# Mutating a minibinder against 7,8-dihydroneopterin aldolase

The target is 7,8-dihydroneopterin aldolase from the Terrabacteria group.

Target sequence: MDGDVHDRIILEGMVFHGRHGVLPAERELGQPFIVDVELRLDLRPAGLSDDLAQTVDYGEVHRLAKQVVEGEPAGLTETVAERIASATLEEHPLVEVVRVKVKKPNVRLDDTVLDGSAVEILRRRP

Starting binder sequence: DEEEAELLRELYDRLQRIIQQATSDNRAEALARARELVEDYRERLPDREEDVEFVFSTFRNELYRR

Predicted starting complex, target first:
């Protein structure tokens, strides 16, 4: 037994418009970013009590992700993911692990057309 | 630089109009028109090639989602 919490709250496919990137056009025009957030915490207390204080409101997770993606531009997608993960752990003490995936669907490398690029990170409480 | 940003916005807007007229039946024609338009703006924005390609990439992704 690995001791990790297996219960999860999952938000998938949240689309926000952000100005992250190293290209002037990315800053000037913006682009969609697709965000997934997975929170790992023990959900049994909330499920047994029907008590909102025993879980994490996914509306607040959405708010955090929206604020980061629509906020201060970063050059790296890794930075965006890190900001979301850090804010989530800071604001939600019940969360033991957060997984964040940030996808840029409009990536092009030279003449190669891609379906996008993404970073995915996993962060635990220190 | 502001003139370059304006041209880039103009390209974006014109590509959006092509998207609005596109269907699954004419996707290839829409792409061909977009390529011609992008080439014109690439010549007018030689120092912004990566930005032009970014705009075209956005168009392509939107086109194939239609």
């Amino acid at each position: 037994m690995d001791g990790d919490v297996h219960d999860r709250i999952i938000l998938e496919g949240m689309v926000f418009h952000g100005r992250h990137g190293v290209l002037p056009a990315e800053r000037e025009l913006g682009q969609p970013f697709i965000v997934d957030v997975e929170l790992r915490l023990d959900l049994r207390p909330a499920g047994l009590s029907d008590d909102l204080a025993q879980t994490v409101d996914y509306g607040e997770v959405h708010r955090l992700a929206k604020q980061v993606v629509e906020g201060e531009p970063a050059g790296l997608t890794e930075t965006v993911a890190e900001r979301i993960a850090s804010a989530t752990l800071e604001e939600h003490p019940l969360v033991e692990v957060v997984r964040v995936k940030v996808k840029k669907p409009n990536v092009r490398l030279d003449d190669t057309v891609l379906d996008g690029s993404a970073v995915e990170i996993l962060r635990r409480r220190p | 630089d502001e003139e370059e940003a304006e041209l880039l916005r103009e390209l974006y807007d014109r590509l959006q109009r092509i998207i609005q007229q596109a269907t699954s039946d004419n996707r290839a024609e829409a792409l061909a028109r977009a390529r011609e338009l992008v080439e014109d703006y690439r010549e007018r924005l030689p120092d912004r090639e990566e930005d032009v390609e970014f705009v075209f990439s956005t168009f392509r992704n939107e086109l194939y989602r239609r």

Nothing here is measured; every structure and every effect on binding is predicted.

## Round 1: D51→K, F56→W, R60→K

Binder D51 touches target P24 and A25, hydrogen-bonding to the latter's backbone. F56 has no steady partner, and R60 lies near the like-charged target R108. The mutations are predicted to render the binder less potent. No reliable complex emerges; reversing the charge at 51 may disrupt its backbone bond.

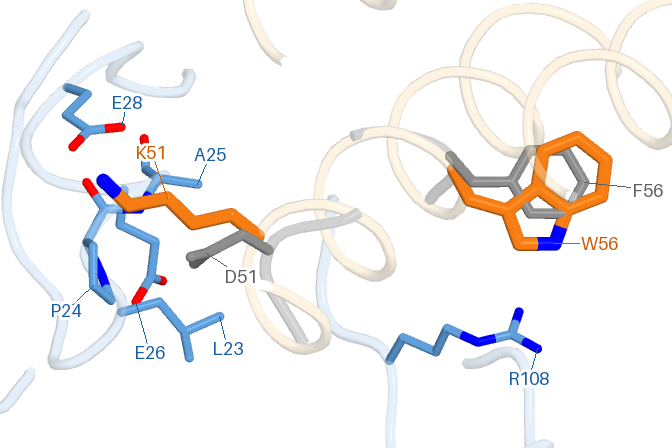
D51→K and F56→W, overlaid on the earlier pose near target P24, A25 and R108, with old side chains gray, new ones orange and target residues blue. Only one of the repeated predictions is pictured each time, with dashes for its possible hydrogen bonds; the discussion ignores those that don't recur across predictions.

## Round 2: F54→L, N61→D

On helix 3, F54 rests against target L23, A25, E26 and Q31, while N61 grazes target P105, N106 and L114. The variant is predicted to bind less avidly than the reference, the best design so far. Its placement is uncertain, but leucine may be too small here.

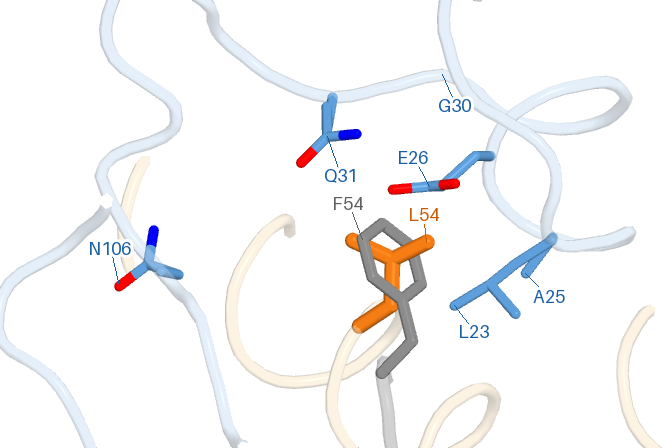
F54→L beside target L23, A25, E26 and Q31.

## Round 3: R9→Y, R60→A

R9, on helix 1, touches target L29, and R60 sits near target R108. The predicted consequence of replacing both is that binding worsens. Without a dependable pose, the contacts offer no explanation.

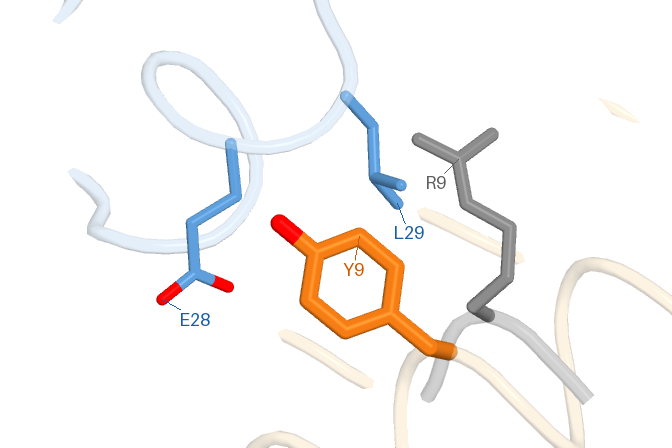
R9→Y beside target E28 and L29.

## Round 4: F54→W

This mutation enlarges the ring facing target L23, A25, E26 and Q31. The computed verdict is strongly favorable, and the variant becomes the reference. W54 keeps those partners, reaches target L29 and hydrogen-bonds to the backbone of target N106, while binder A5 meets target E28. The broader indole probably fills this site more completely.

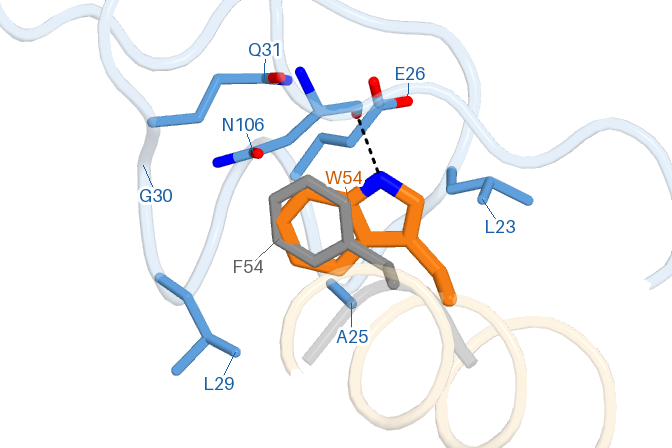
F54→W among target L23, A25, E26, L29, Q31 and N106.

## Round 5: E6→A, R60→L

E6 makes no lasting contact, whereas R60 now touches target D111. The variant shows poorer predicted binding. L60 shifts to target V113; binder L8 and Y12 gain packing around target L29, and A5 leaves target E28. Arginine may suit the acidic target loop better, although neither mutation is tested alone.

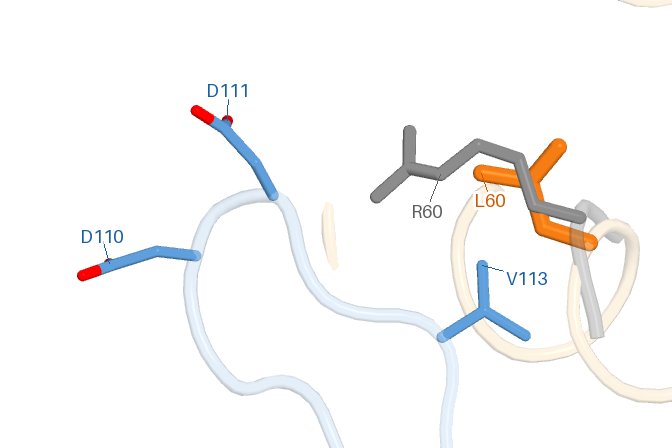
R60→L near target D110, D111 and V113.

## Round 6: T58→Y

T58, on helix 3, lies against target N106. Tyrosine leaves the binder's predicted potency about the same, so the reference stands. Y58 adds target P32 and binder E62 bonds to target N106, but W54 loses its backbone bond and its contact with target L29. Gains and losses may cancel.

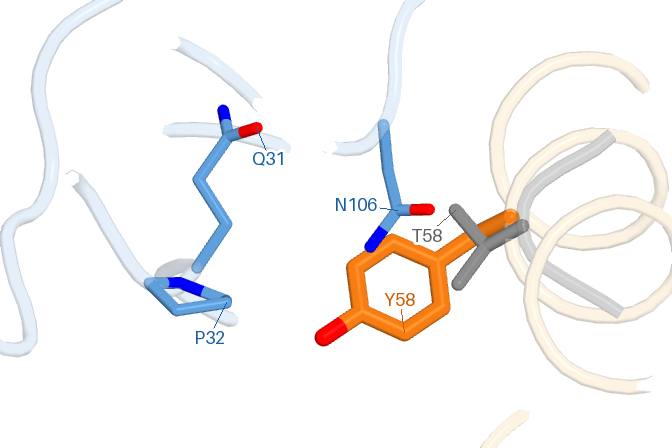
T58→Y beside target Q31, P32 and N106.

## Round 7: E50→W, E53→Y, W54→L

E50 touches target L23, E53 touches target R108, and W54 occupies the patch from target L23 to Q31. This variant is expected to bind far less avidly than the reference. It cannot be placed reliably. Loss of the indole is a plausible cause, though the two new bulky rings may contribute.

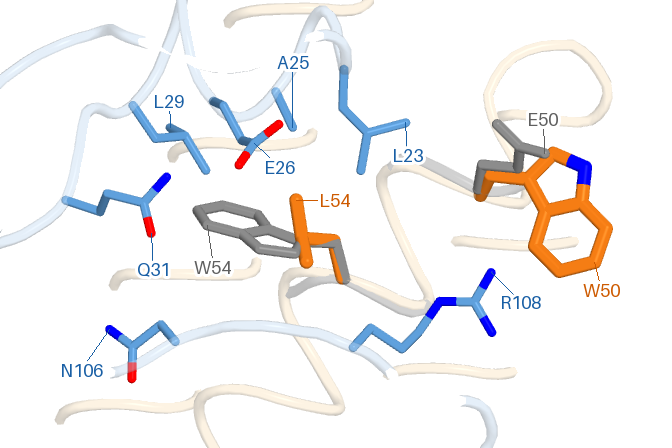
W54→L and E50→W, overlaid on the earlier pose near target L23, A25, Q31 and R108.

## Round 8: A5→S, Y12→F, E39→A

On helix 1, A5 touches target E28 and Y12 brushes target L29; E39, on helix 2, has no steady partner. Modelled binding improves, and all three mutations enter the reference. S5 hydrogen-bonds to target E28, while F12 and L8 settle against target L29 as W54 releases it. Helix 1 probably benefits from pairing a hydroxyl with a carboxylate and nonpolar groups with leucine.

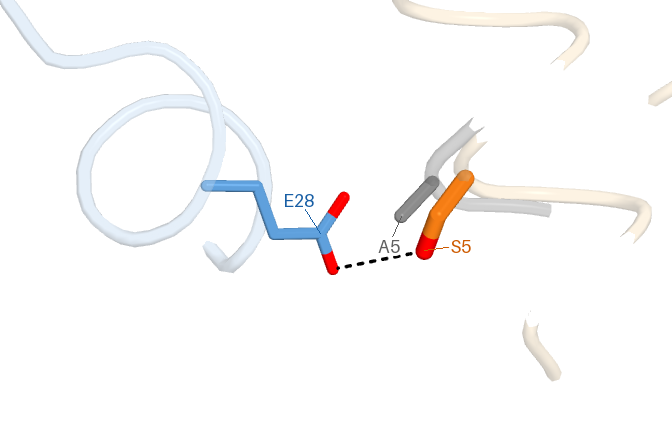
A5→S beside target E28.

## Round 9: T58→Y, Y64→R

T58 contacts target N106, and Y64, near the end of helix 3, contacts target V113. The predicted verdict is favorable, and both mutations are kept. Y58 spans target Q31, P32 and N106; R64 retains its partner and forms a salt bridge with target D115. W54 regains target L29 but loses its backbone bond, and R60 leaves target D110 and D111.

Since T58→Y alone is neutral in round 6, the new charge pair may be responsible, but the background has also changed.

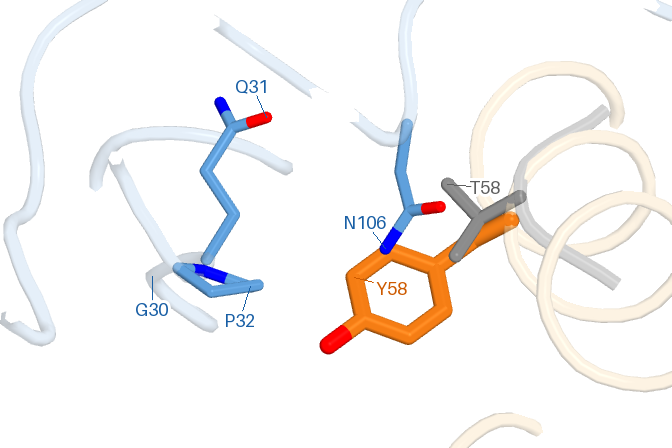
T58→Y near target G30, Q31, P32 and N106.

## Round 10: E53→A, Y58→P

E53 rests on target R108, and Y58 covers target Q31, P32 and N106. The variant shows much poorer computed binding. A53 keeps its partner, but P58 reaches only target N106, and binder L8, F12 and E62 lose contacts. Proline, lacking a backbone amide hydrogen, probably distorts helix 3.

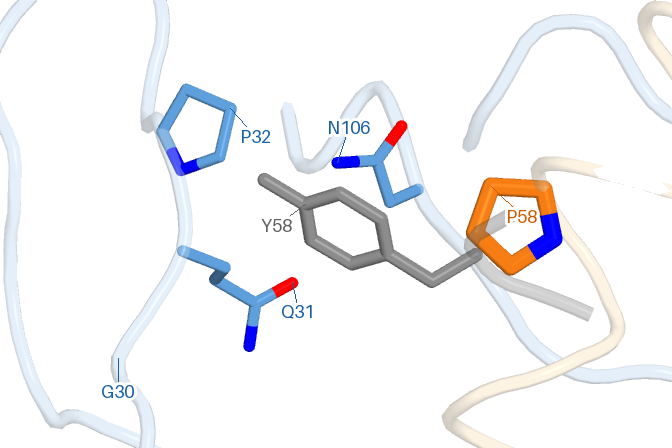
Y58→P beside target Q31, P32 and N106.

## Round 11: S5→N, W54→H

S5 bonds to target E28, and W54 lies across target L23, A25, E26, L29 and Q31. These mutations are predicted to render the binder far less potent. No trustworthy pose results. Histidine, smaller and more polar than tryptophan, may fill the site poorly, and asparagine may not reproduce serine's bond.

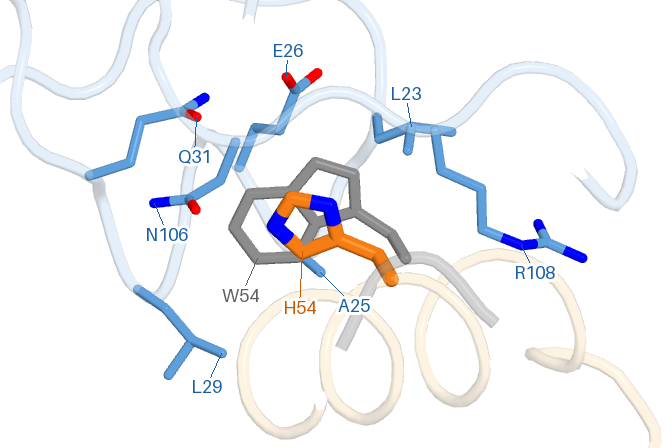
W54→H among target L23, A25, E26, L29 and Q31.

## Round 12: R33→Q

R33, on helix 2, has no persistent target contact. The variant is expected to bind about as well as the reference, which is retained. Q33 also finds no partner, presumably because it lies outside the interface.

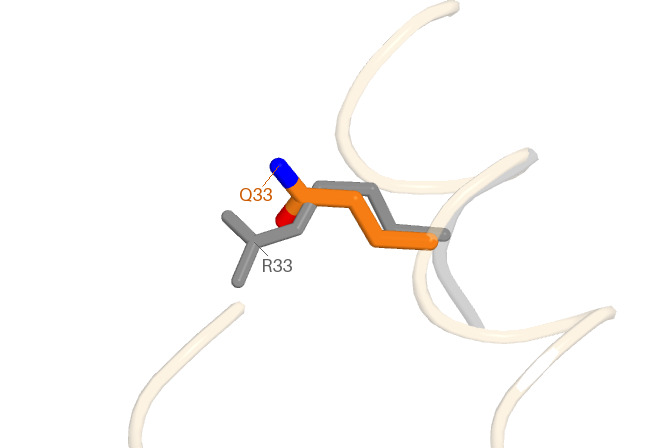
R33→Q, with no target residue close enough to draw.

## Round 13: E6→A, N26→T, R42→G

These residues lie in helix 1, a loop and helix 2, respectively, and none steadily engages the target. Predicted binding holds, and the reference is unchanged. The replacements make no lasting contacts either, which probably explains the tolerance.

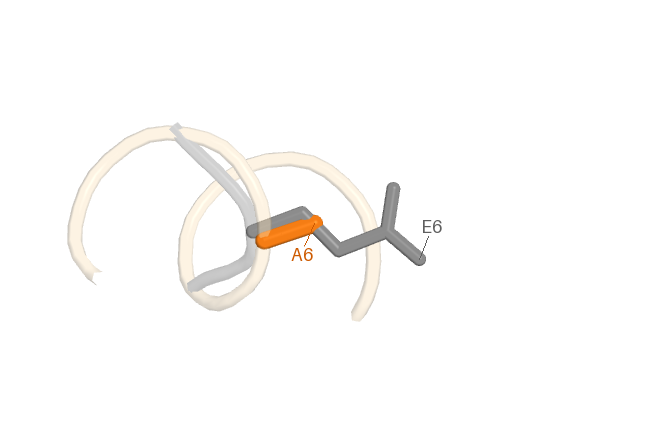
E6→A, with no target residue near enough to show.

## Round 14: R65→L

At the end of helix 3, R65 packs against target P105, hydrogen-bonds to its backbone and to target N106, and pairs with target D115. The computed verdict on leucine is unfavorable. L65 keeps none of these interactions, and binder E62 loses its bond to target N106. The site appears to need arginine's reach and charged, hydrogen-donating tip.

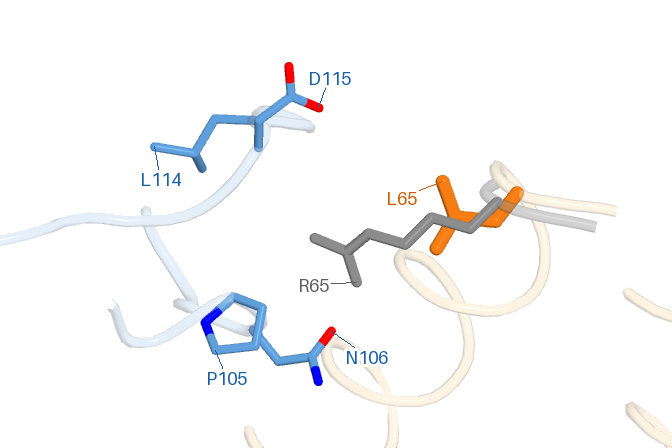
R65→L near target P105, N106 and D115.

## Round 15: E50→R, W54→Y

E50 touches target L23, which also belongs to the patch beneath W54. The variant shows far poorer predicted binding. R50 keeps that contact, while Y54 gives up target L29 and Q31 and meets target R108. The smaller ring may cover too little, and R50 may bring unwelcome positive charge toward that arginine.

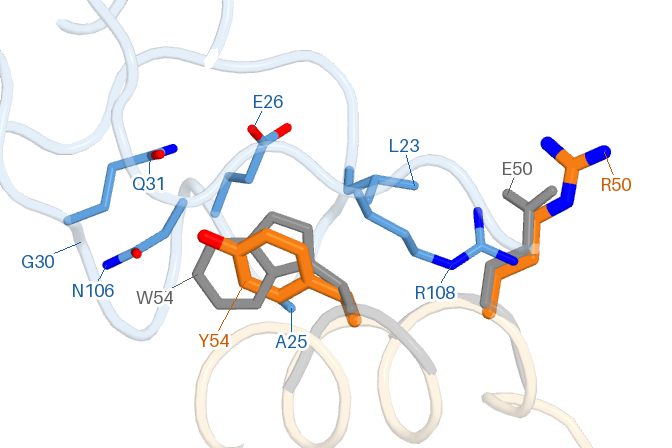
W54→Y and E50→R near target L23, A25, E26 and R108.

## Round 16: S5→A, Y58→L, E62→L

S5 and E62 hydrogen-bond to target E28 and N106, respectively, and Y58 covers target Q31, P32 and N106. The mutations render the modelled binder much less potent. Both bonds disappear, and L58 touches only target N106. Losing polar groups and ring surface together probably outweighs the new contacts made by binder S57.

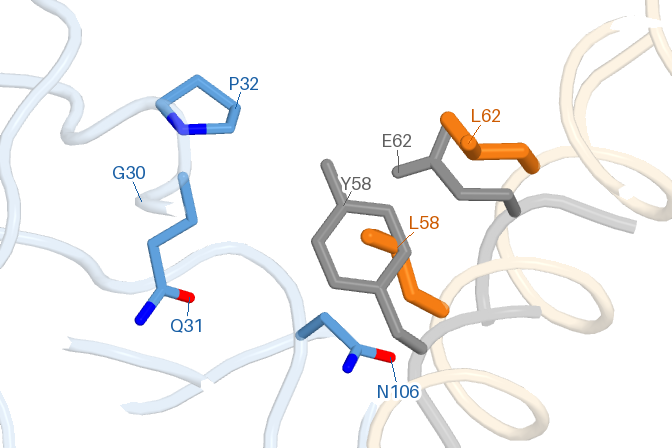
Y58→L and E62→L beside target Q31, P32 and N106.

## Round 17: E62→K

This mutation reverses the charge of a helix 3 residue bonded to target N106. The variant is predicted to bind less avidly than the reference. K62 has no steady partner, suggesting that the position needs a hydrogen-bond acceptor, which lysine's side chain cannot supply.

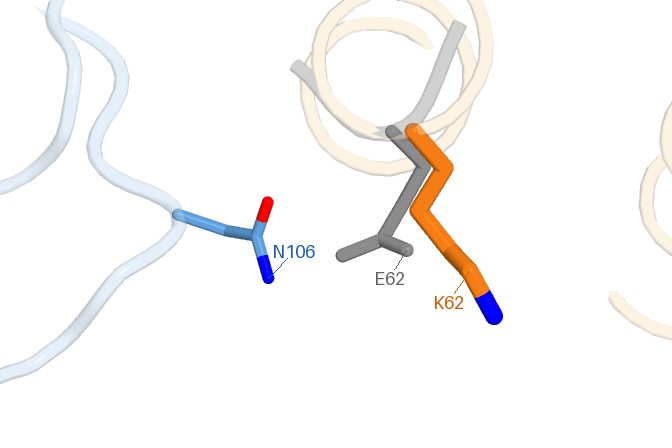
E62→K beside target N106.

## Round 18: R9→P, F12→Y

R9 and F12 both lean on target L29. With the pair replaced, predicted binding worsens sharply. Both new residues still touch that leucine, but binder S5 loses its bond to target E28. This modest change hardly explains so large a decline; proline may destabilize helix 1.

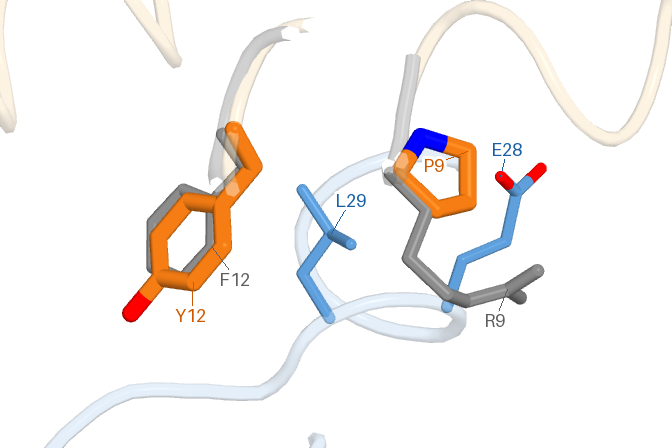
R9→P and F12→Y beside target E28 and L29.

## Round 19: S57→W, N61→H

On helix 3, S57 touches target R108 and N61 touches target N106. The predicted verdict is favorable, and both mutations join the reference. W57 spreads over target R108, D111, T112 and V113, while H61 keeps its partner and hydrogen-bonds to the backbone of target P105 and V107. Binder E50 trades target L23 for a salt bridge with target R108, and R64 loses its bridge. A fuller grip on this loop probably explains the gain, though neither mutation can be credited separately.

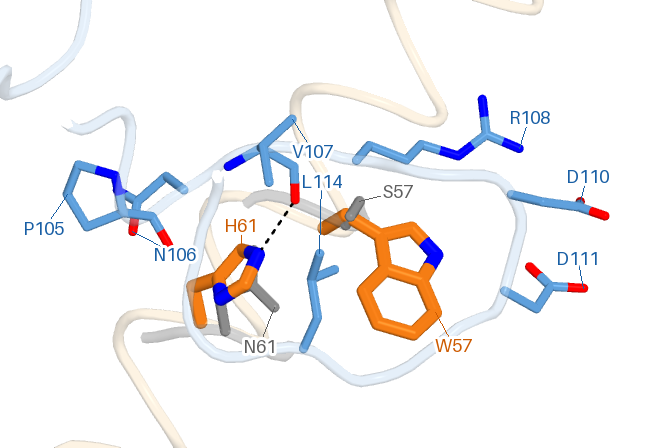
N61→H and S57→W near target P105, N106, V107, R108 and D111.

## The final design

The best design carries A5→S, Y12→F, E39→A, F54→W, S57→W, T58→Y, N61→H and Y64→R. Its interface is modelled with confidence, and it is predicted to bind far better than the starting binder.

Final sequence: DEEESELLRELFDRLQRIIQQATSDNRAEALARARELVADYRERLPDREEDVEWVFWYFRHELRRR

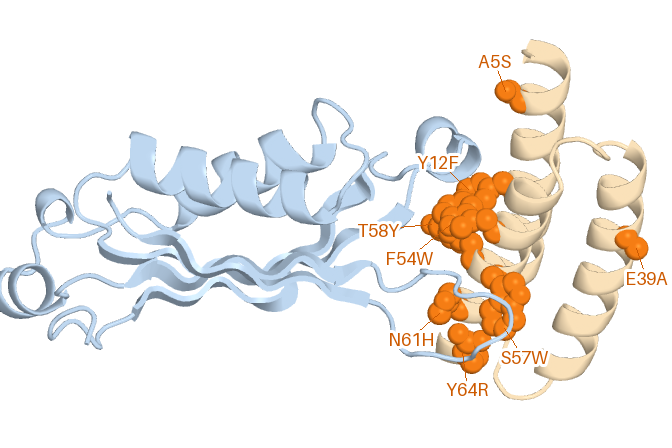
The final complex, with the target pale blue, the binder pale orange and side chains that differ from the start as orange spheres.

## What this target wants from a binder

The predictions favor large aromatic side chains along helix 3. The clearest case is W54, set against target L23, A25, E26, L29 and Q31. W57 and Y58 extend the covered surface, although each is adopted alongside another mutation.

The target loop from P105 to D115 also favors polar partners. Single mutations support an acceptor, glutamate, at binder position 62 and arginine at 65, while H61 bonds to the loop's backbone and R64 rests on target V113. Across the interface, the favored design offers S5 and R48 to target E28, D51 to the backbone of target A25, and L8, R9 and F12 to target L29.

The predictions disfavor leucine at 65 and lysine at 62. Evidence from combined mutations also argues against smaller residues at 54, lysine at 51 and proline within either contacting helix. The changes tried at binder positions 26, 33 and 42, which make no steady target contact, leave predicted binding about the same.